Q: How can a binder cover a helical surface where oily and aromatic side chains lie among charged ones, burying the first kind without stranding the second away from water? The target here is a bacterial HTH arsR-type domain-containing protein.

Its sequence is: MTVDSAQLAALGDTTRRRIFELIAERPRSVAEITRQVAVSQSAVSQHLKVLKSSRLVRAEPKGASNVYHIDPHGLGQMRAWLDRFWSKTLAAYKQAVETPPEERP

The starting design, an 81-residue minibinder, is: SPAARRALRRLRRKAGIFINLREFVLRAAGADVDEEMKRLRARMEAVLNAAPRKSASTTVSGLQEIFDELSSMARRALDAD

Co-folded model of the target and the binder:
Amino acid sequence: MTVDSAQLAALGDTTRRRIFELIAERPRSVAEITRQVAVSQSAVSQHLKVLKSSRLVRAEPKGASNVYHIDPHGLGQMRAWLDRFWSKTLAAYKQAVETPPEERP
Amino acid sequence: SPAARRALRRLRRKAGIFINLREFVLRAAGADVDEEMKRLRARMEAVLNAAPRKSASTTVSGLQEIFDELSSMARRALDAD
């Protein structure tokens, strides 16, 4: 979590991660989400704001309320971040194992 | 060597974190990947367990193949109609 992924930062809170997982199962309204978690609807709305600002979820207006969906844009940004960090991780391992210690750099 | 052992421990930890996060992304994208993830985790463990007896290039190539497969799965899941 010392990385610059807005999506990973948004998923650090246990309740917010659970809310995201509920939406990933299927689209859900705020009321539907609130029935499945141990926090108030006001707290659910606050968590959804954070997930929306990181582009992990998007709101679809349906009558008087919103139905929340996974946002592929945020997932794409997470995938890109993971690709970069995996590549760096492998390069660092190879360098650490293959570079002989030099008394002078 | 002590440096190589420390590097492998770090790699093993990071590999575990990254495959868990990749699985999370795949499931969030709607993919049903249980059997694929079992197979890929087993392959990753085998590559890491063999690493003290292999060159770093061989270990990196083995992990890269797993990573490429995970990336392909994620791309398909995000592009599915």
């Amino acid at each position: 979590m010392t990385v610059d992924s807005a999506q990973l930062a948004a998923l650090g809170d246990t309740t917010r991660r659970r809310i995201f997982e509920l939406i990933a199962e299927r689209p859900r309204s705020v009321a539907e989400i609130t029935r499945q978690v141990a926090v108030s609807q006001s707290a659910v709305s606050q968590h959804l704001k954070v997930l929306k600002s990181s582009r992990l979820v998007r709101a679809e207006p349906k009558g008087a309320s919103n139905v929340y969906h996974i946002d592929p844009h945020g997932l794409g940004q997470m995938r890109a971040w993971l690709d970069r960090f995996w590549s760096k991780t492998l390069a660092a391992y190879k360098q650490a194992v293959e570079t002989p210690p030099e008394e002078r750099p | 060597s002590p440096a190589a052992r420390r590097a492998l421990r770090r790699l093993r930890r990071k590999a575990g974190i990254f495959i868990n996060l990749r699985e999370f992304v795949l499931r969030a994208a709607g993919a049903d990947v249980d059997e694929e993830m079992k197979r890929l985790r087993a392959r990753m463990e085998a590559v890491l367990n063999a690493a003290p007896r292999k060159s770093a290039s061989t270990t990196v190539s083995g992990l890269q193949e797993i990573f490429d497969e995970l990336s392909s799965m994620a791309r398909r899941a995000l592009d599915a109609d």

A: This design lays its first and third helices against the site. Each step compares an edit with the reference, meaning the best design so far. Every structure, gain, loss and neutral result here is computed rather than measured.

Q: What does F24->N do in binder helix 1?

A: It is predicted to be damaging. The phenylalanine rests against target L11, F20 and E21, whereas asparagine meets target I70 in a shifted pose. Binder R13 gains a salt bridge to target E21, but binder L21, V25 and A28 lose nonpolar contacts, suggesting that the ring seats this whole stretch.

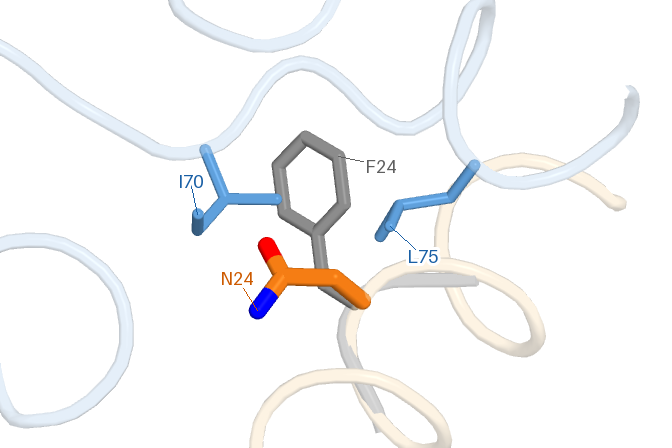
F24->N near target I70 and L75, with the old binder laid onto the new pose, the old side chain gray, the new one orange and target residues blue. The close-ups each come from a single predicted structure, whose polar contacts are dashed; the discussion ignores those that don't recur across predictions.

Q: And A15->K, in the same helix?

A: Predicted binding is far weaker. Alanine fits against target W86, while lysine finds no steady partner. The binder moves, and its S71 loses a hydrogen bond to target D83. A long, charged side chain probably cannot fit where the methyl group sits.

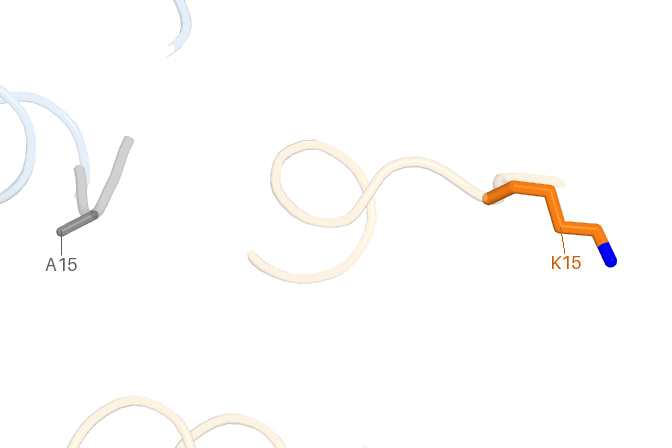
A15->K, with the old binder overlaid on the new pose and no target residue near enough to draw.

Q: How does S57->Y fare in helix 3?

A: It is predicted to be tolerated, with no gain, so serine stays. A hydrogen bond to target K94 gives way to a glancing contact with target E98, which suggests that the bond contributes little.

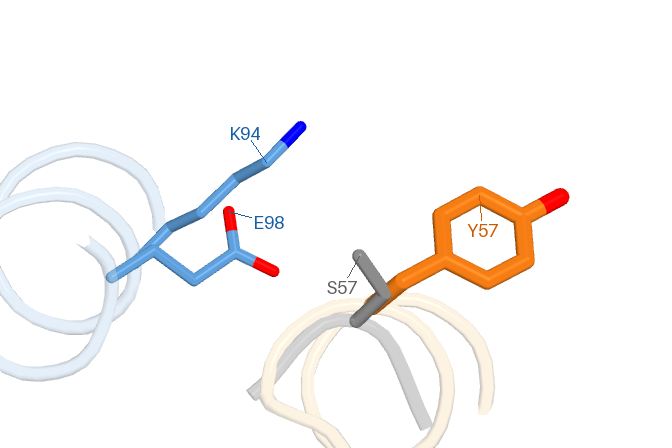
S57->Y beside target K94 and E98.

Q: What about F24->Q?

A: It scores below the reference. Like asparagine, glutamine leaves the ring's patch for target I70, and binder L21, V25 and A28 again lose contacts. New hydrogen bonds from binder N20 to the target backbone apparently cannot make up for that packing.

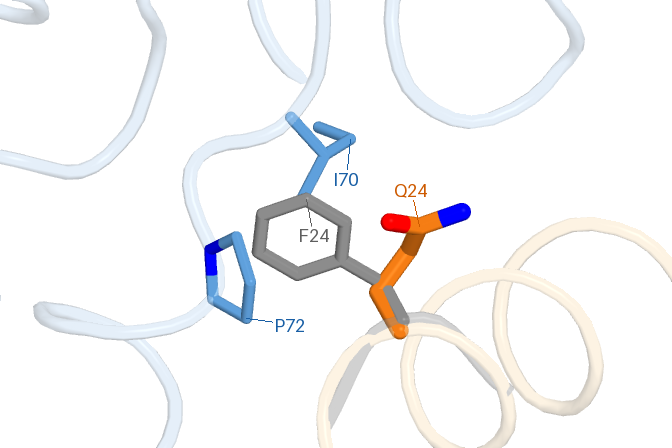
F24->Q near target I70 and P72, with the old binder overlaid on the new pose.

Q: What follows from L11->M in binder helix 1?

A: Predicted binding is about the same, and leucine is kept. Leucine lies against target Y93, and methionine also reaches target W86, T89 and L90. Touching more of the target is not necessarily an advantage.

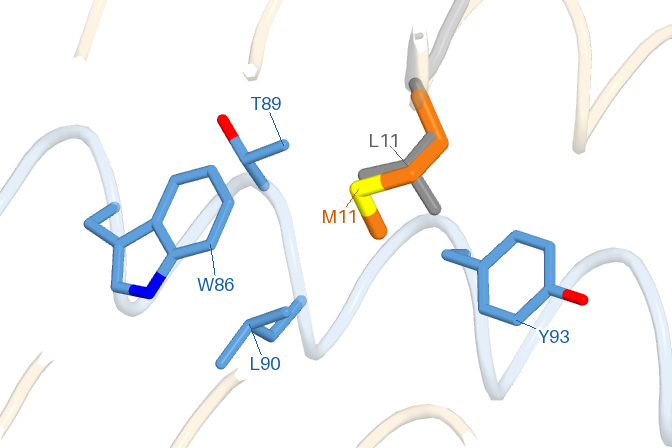
Binder L11->M among target W86, T89, L90 and Y93.

Q: And F24->P?

A: This is predicted to diminish binding sharply. The ring's contacts vanish, proline only grazes target P72, and the pose shifts, breaking the salt bridge from binder R22 to target D83. Proline also lacks the backbone hydrogen a helix uses, which may explain why it does worse than the amides.

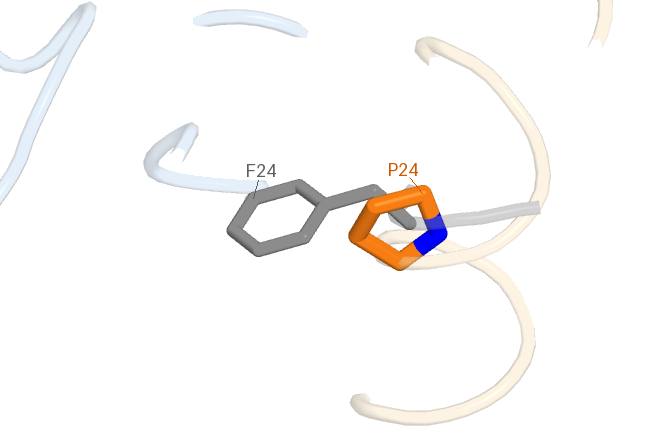
F24->P, with the old binder overlaid on the new pose and no target residue within drawing range.

Q: How does S57->N compare?

A: It scores level with the reference and is not adopted. Asparagine preserves serine's hydrogen bond to target K94, while binder Q64 loses touch with target L90 at no evident cost.

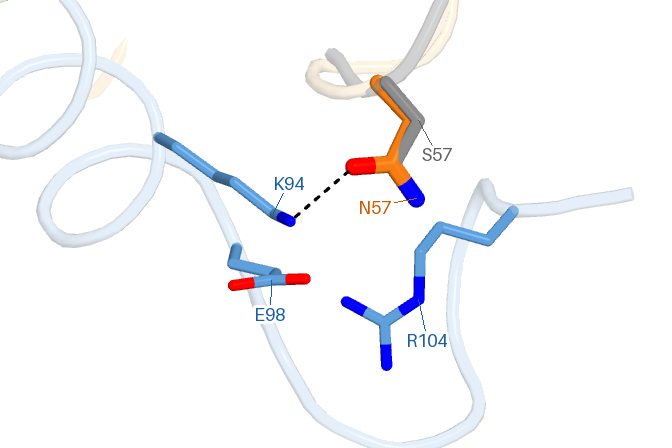
S57->N with target K94, E98 and R104.

Q: What happens with binder L11->V?

A: Valine is predicted to be tolerated, leaving the reference unchanged. It still reaches target Y93, so a shorter nonpolar side chain seems sufficient here.

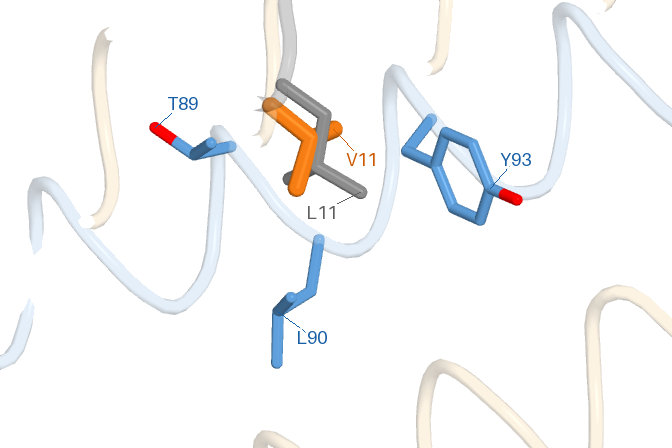
Binder L11->V beside target T89, L90 and Y93.

Q: And T59->I, in helix 3?

A: Predicted binding hardly changes, so threonine remains. Both branched side chains lean on target Y93, and the threonine hydroxyl appears unnecessary for that contact.

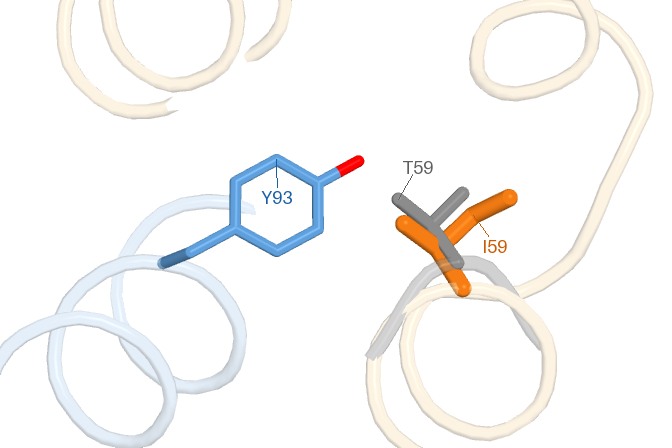
T59->I next to target Y93.

Q: What does F18->N do in helix 1?

A: It scores far below the reference. Phenylalanine nestles among target L82, F85 and W86. The variant cannot be placed reliably, so its contacts are unknown, but a polar amide is probably a poor match for that oily patch.

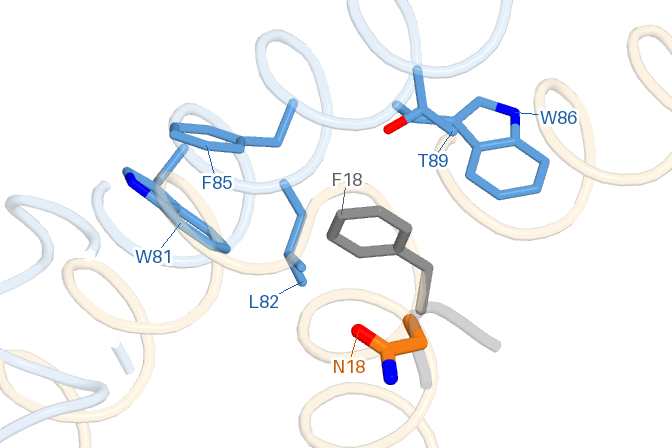
F18->N, overlaid on the earlier design's pose, with target W81, L82, F85, W86 and T89.

Q: What about binder L11->R?

A: It is predicted to be severely damaging. No dependable arrangement of the complex emerges. Putting a bulky, charged group where leucine meets target Y93 plausibly disrupts the fit, though there are no new contacts to confirm this.

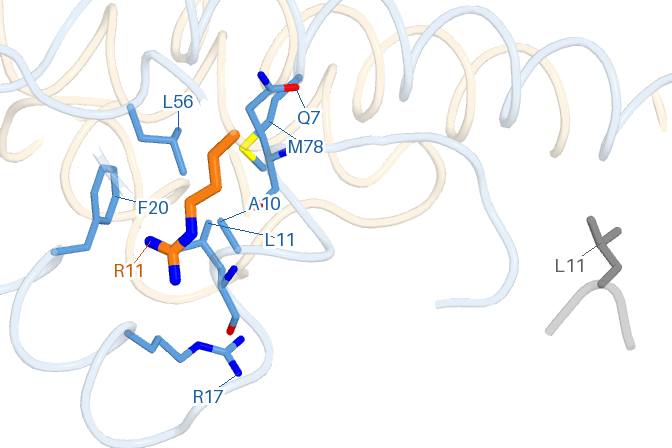
Binder L11->R, overlaid on the earlier design's pose, with target residues including L11, R17, F20 and M78.

Q: And the opposite charge, binder L11->E?

A: Predicted binding is weaker, though the drop is smaller than with arginine. Glutamate keeps the contact with target Y93 and adds target T89. Since methionine and valine are tolerated, the likely cost is partly burying a charge.

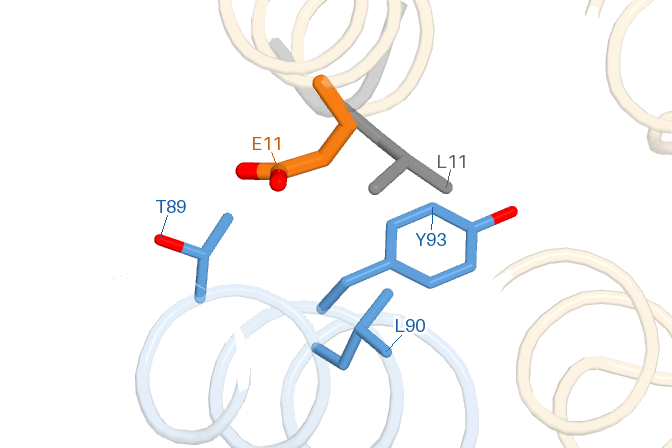
Binder L11->E near target T89, L90 and Y93.

Q: How does F18->V fare?

A: It is predicted to boost binding, and this variant becomes the reference. Valine retains the contacts with target F85 and W86 and gives up target L82. The contacts alone do not explain the gain. Taken with asparagine, the result suggests that this position needs nonpolar character but is more comfortable with less bulk.

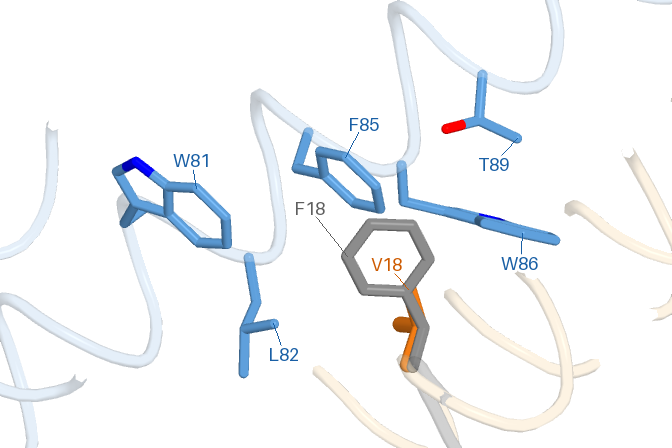
F18->V among target W81, L82, F85, W86 and T89.

Q: With binder V18 in place, what does S57->N do?

A: It is again predicted to be neutral and is not kept. In this reference, serine only brushes target K94 and E98. Asparagine forms a hydrogen bond to that lysine, while binder R75 comes near the similarly charged target R79.

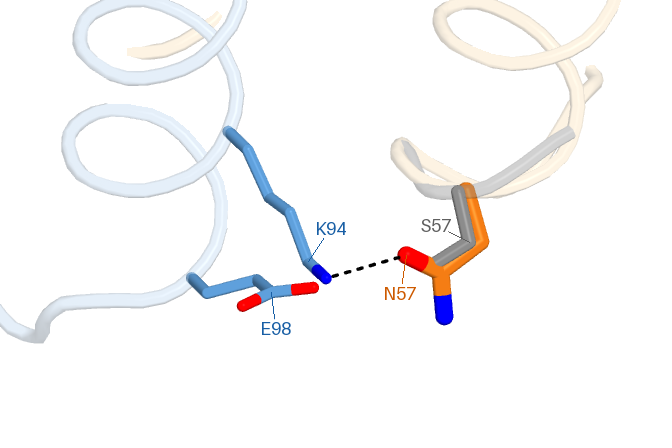
S57->N alongside target K94 and E98.

Q: And S57->E?

A: It scores about the same as the reference, so serine stays. Glutamate skims target E98 and makes no salt bridge with target K94. This position seems too peripheral for its charge to matter much.

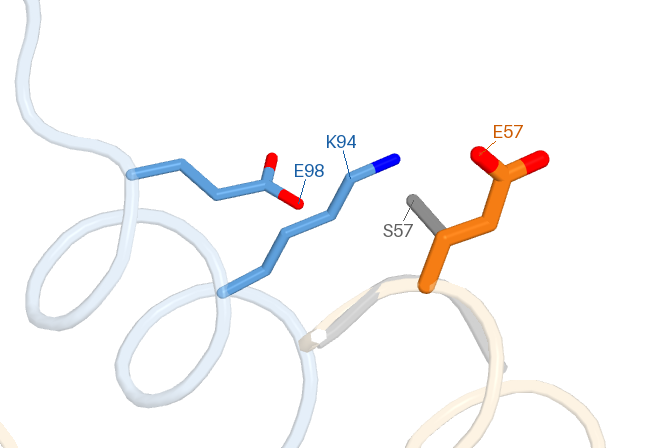
S57->E near target K94 and E98.

Q: What comes of L63->N in helix 3?

A: Predicted binding is much weaker. Leucine sits against target W86 and L90, and with asparagine the binder's placement becomes uncertain. The side chains are similar in size, so polarity is the likely problem.

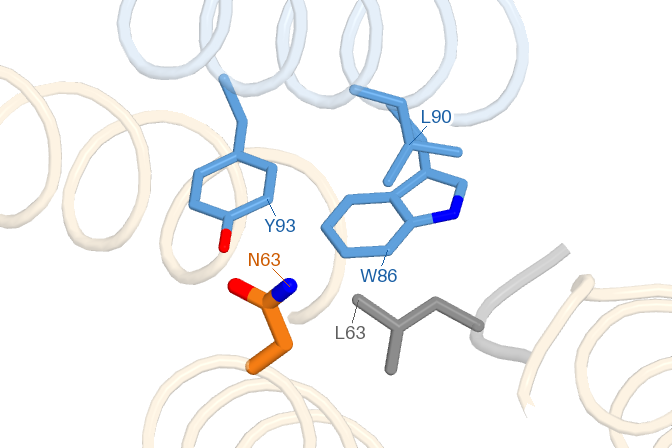
L63->N, overlaid on the earlier design's pose, with target W86, L90 and Y93.

Q: How about F24->R?

A: It is predicted to diminish binding. In this reference the ring contacts target L11, R17, F20 and E21. Arginine forms a salt bridge with target E21, but lies near the positive target R17 and loses the ring's packing, apparently a poor exchange.

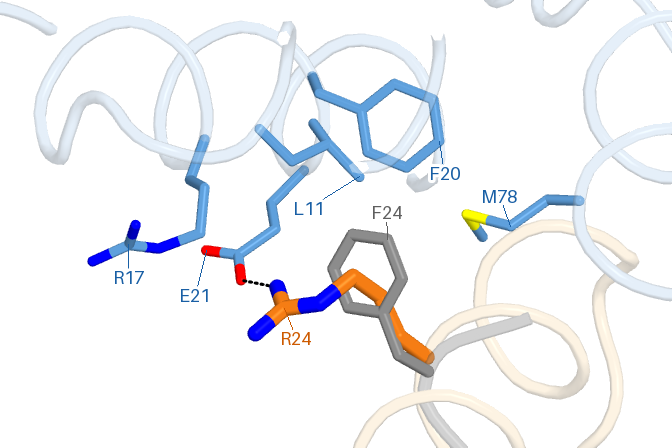
F24->R with target L11, R17, F20, E21 and M78.

Q: What does L8->V do in binder helix 1?

A: It scores far below the reference. Leucine touches target Y93, and the variant has no trustworthy pose to compare. Valine may be too short or suit the helix less well here, even though the same edit is tolerated at binder position 11.

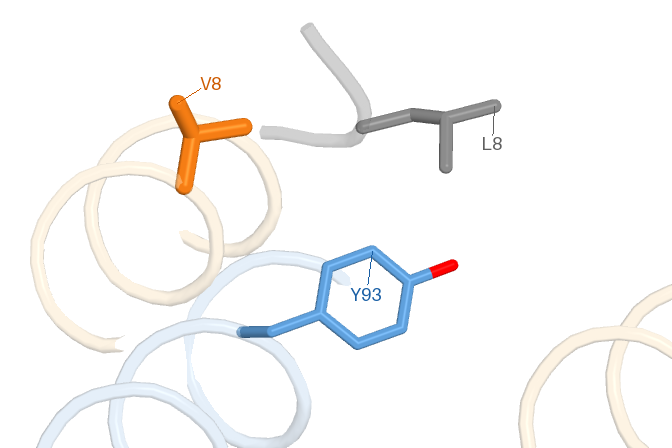
Binder L8->V, overlaid on the earlier design's pose, beside target Y93.

Q: And F67->G, in helix 3?

A: It is predicted to be advantageous and is carried into the reference. Phenylalanine presses against target W86, which glycine scarcely reaches. However, the backbone of binder L63 gains a hydrogen bond to that tryptophan, and binder S71 gains one to target R79, despite binder R75 lying near that like charge. Removing the ring may let the helix settle closer.

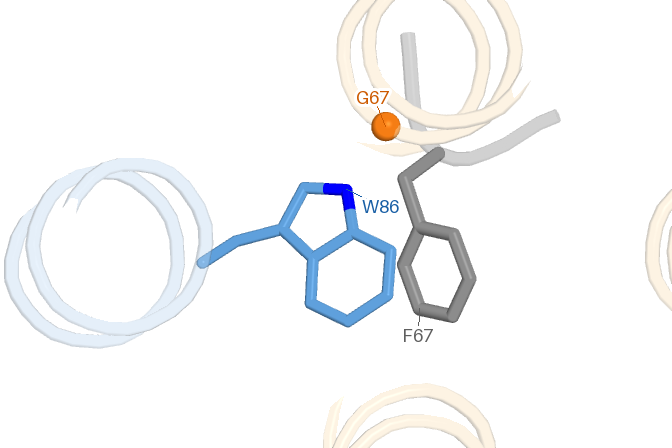
F67->G next to target W86.

Q: Which design is best overall?

A: The one carrying F18->V and F67->G. It scores far above the start, and its interface is predicted with confidence.

Its sequence is: SPAARRALRRLRRKAGIVINLREFVLRAAGADVDEEMKRLRARMEAVLNAAPRKSASTTVSGLQEIGDELSSMARRALDAD

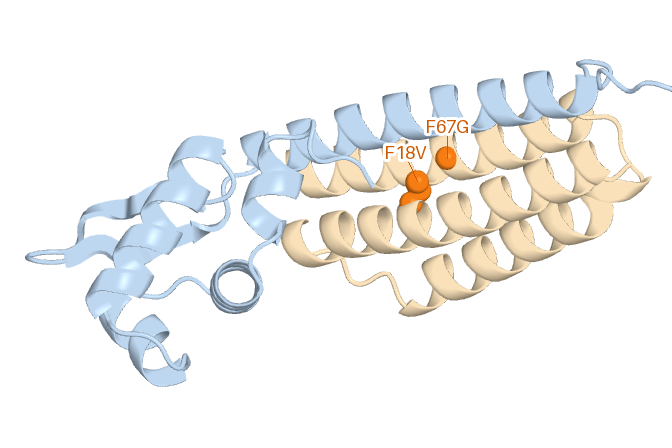
The whole final complex, with the target pale blue, the binder pale orange and the changes at F18->V and F67->G marked as orange spheres.

Q: So what does this target want from a binder?

A: The predictions favor a nonpolar face of carefully matched sizes around target F85, W86, L90 and Y93. On the binder, that means leucine at 8 and 63, a small alanine at 15, and an uncharged, oily side chain at 11. Beside target W86, less bulk can help: valine at binder 18 and glycine at 67 each score above phenylalanine. At binder 24, by contrast, phenylalanine against target L11 and F20 outranks every replacement tried.

Binder R22 and S71 make polar links to target D83 in the best model, though no step tests them directly. Binder position 57 accepts varied side chains, and 59 takes threonine or isoleucine. The predictions disfavor charge at binder 11, lysine at 15, valine at 8, amides at 18, 24 or 63, and arginine or proline at 24.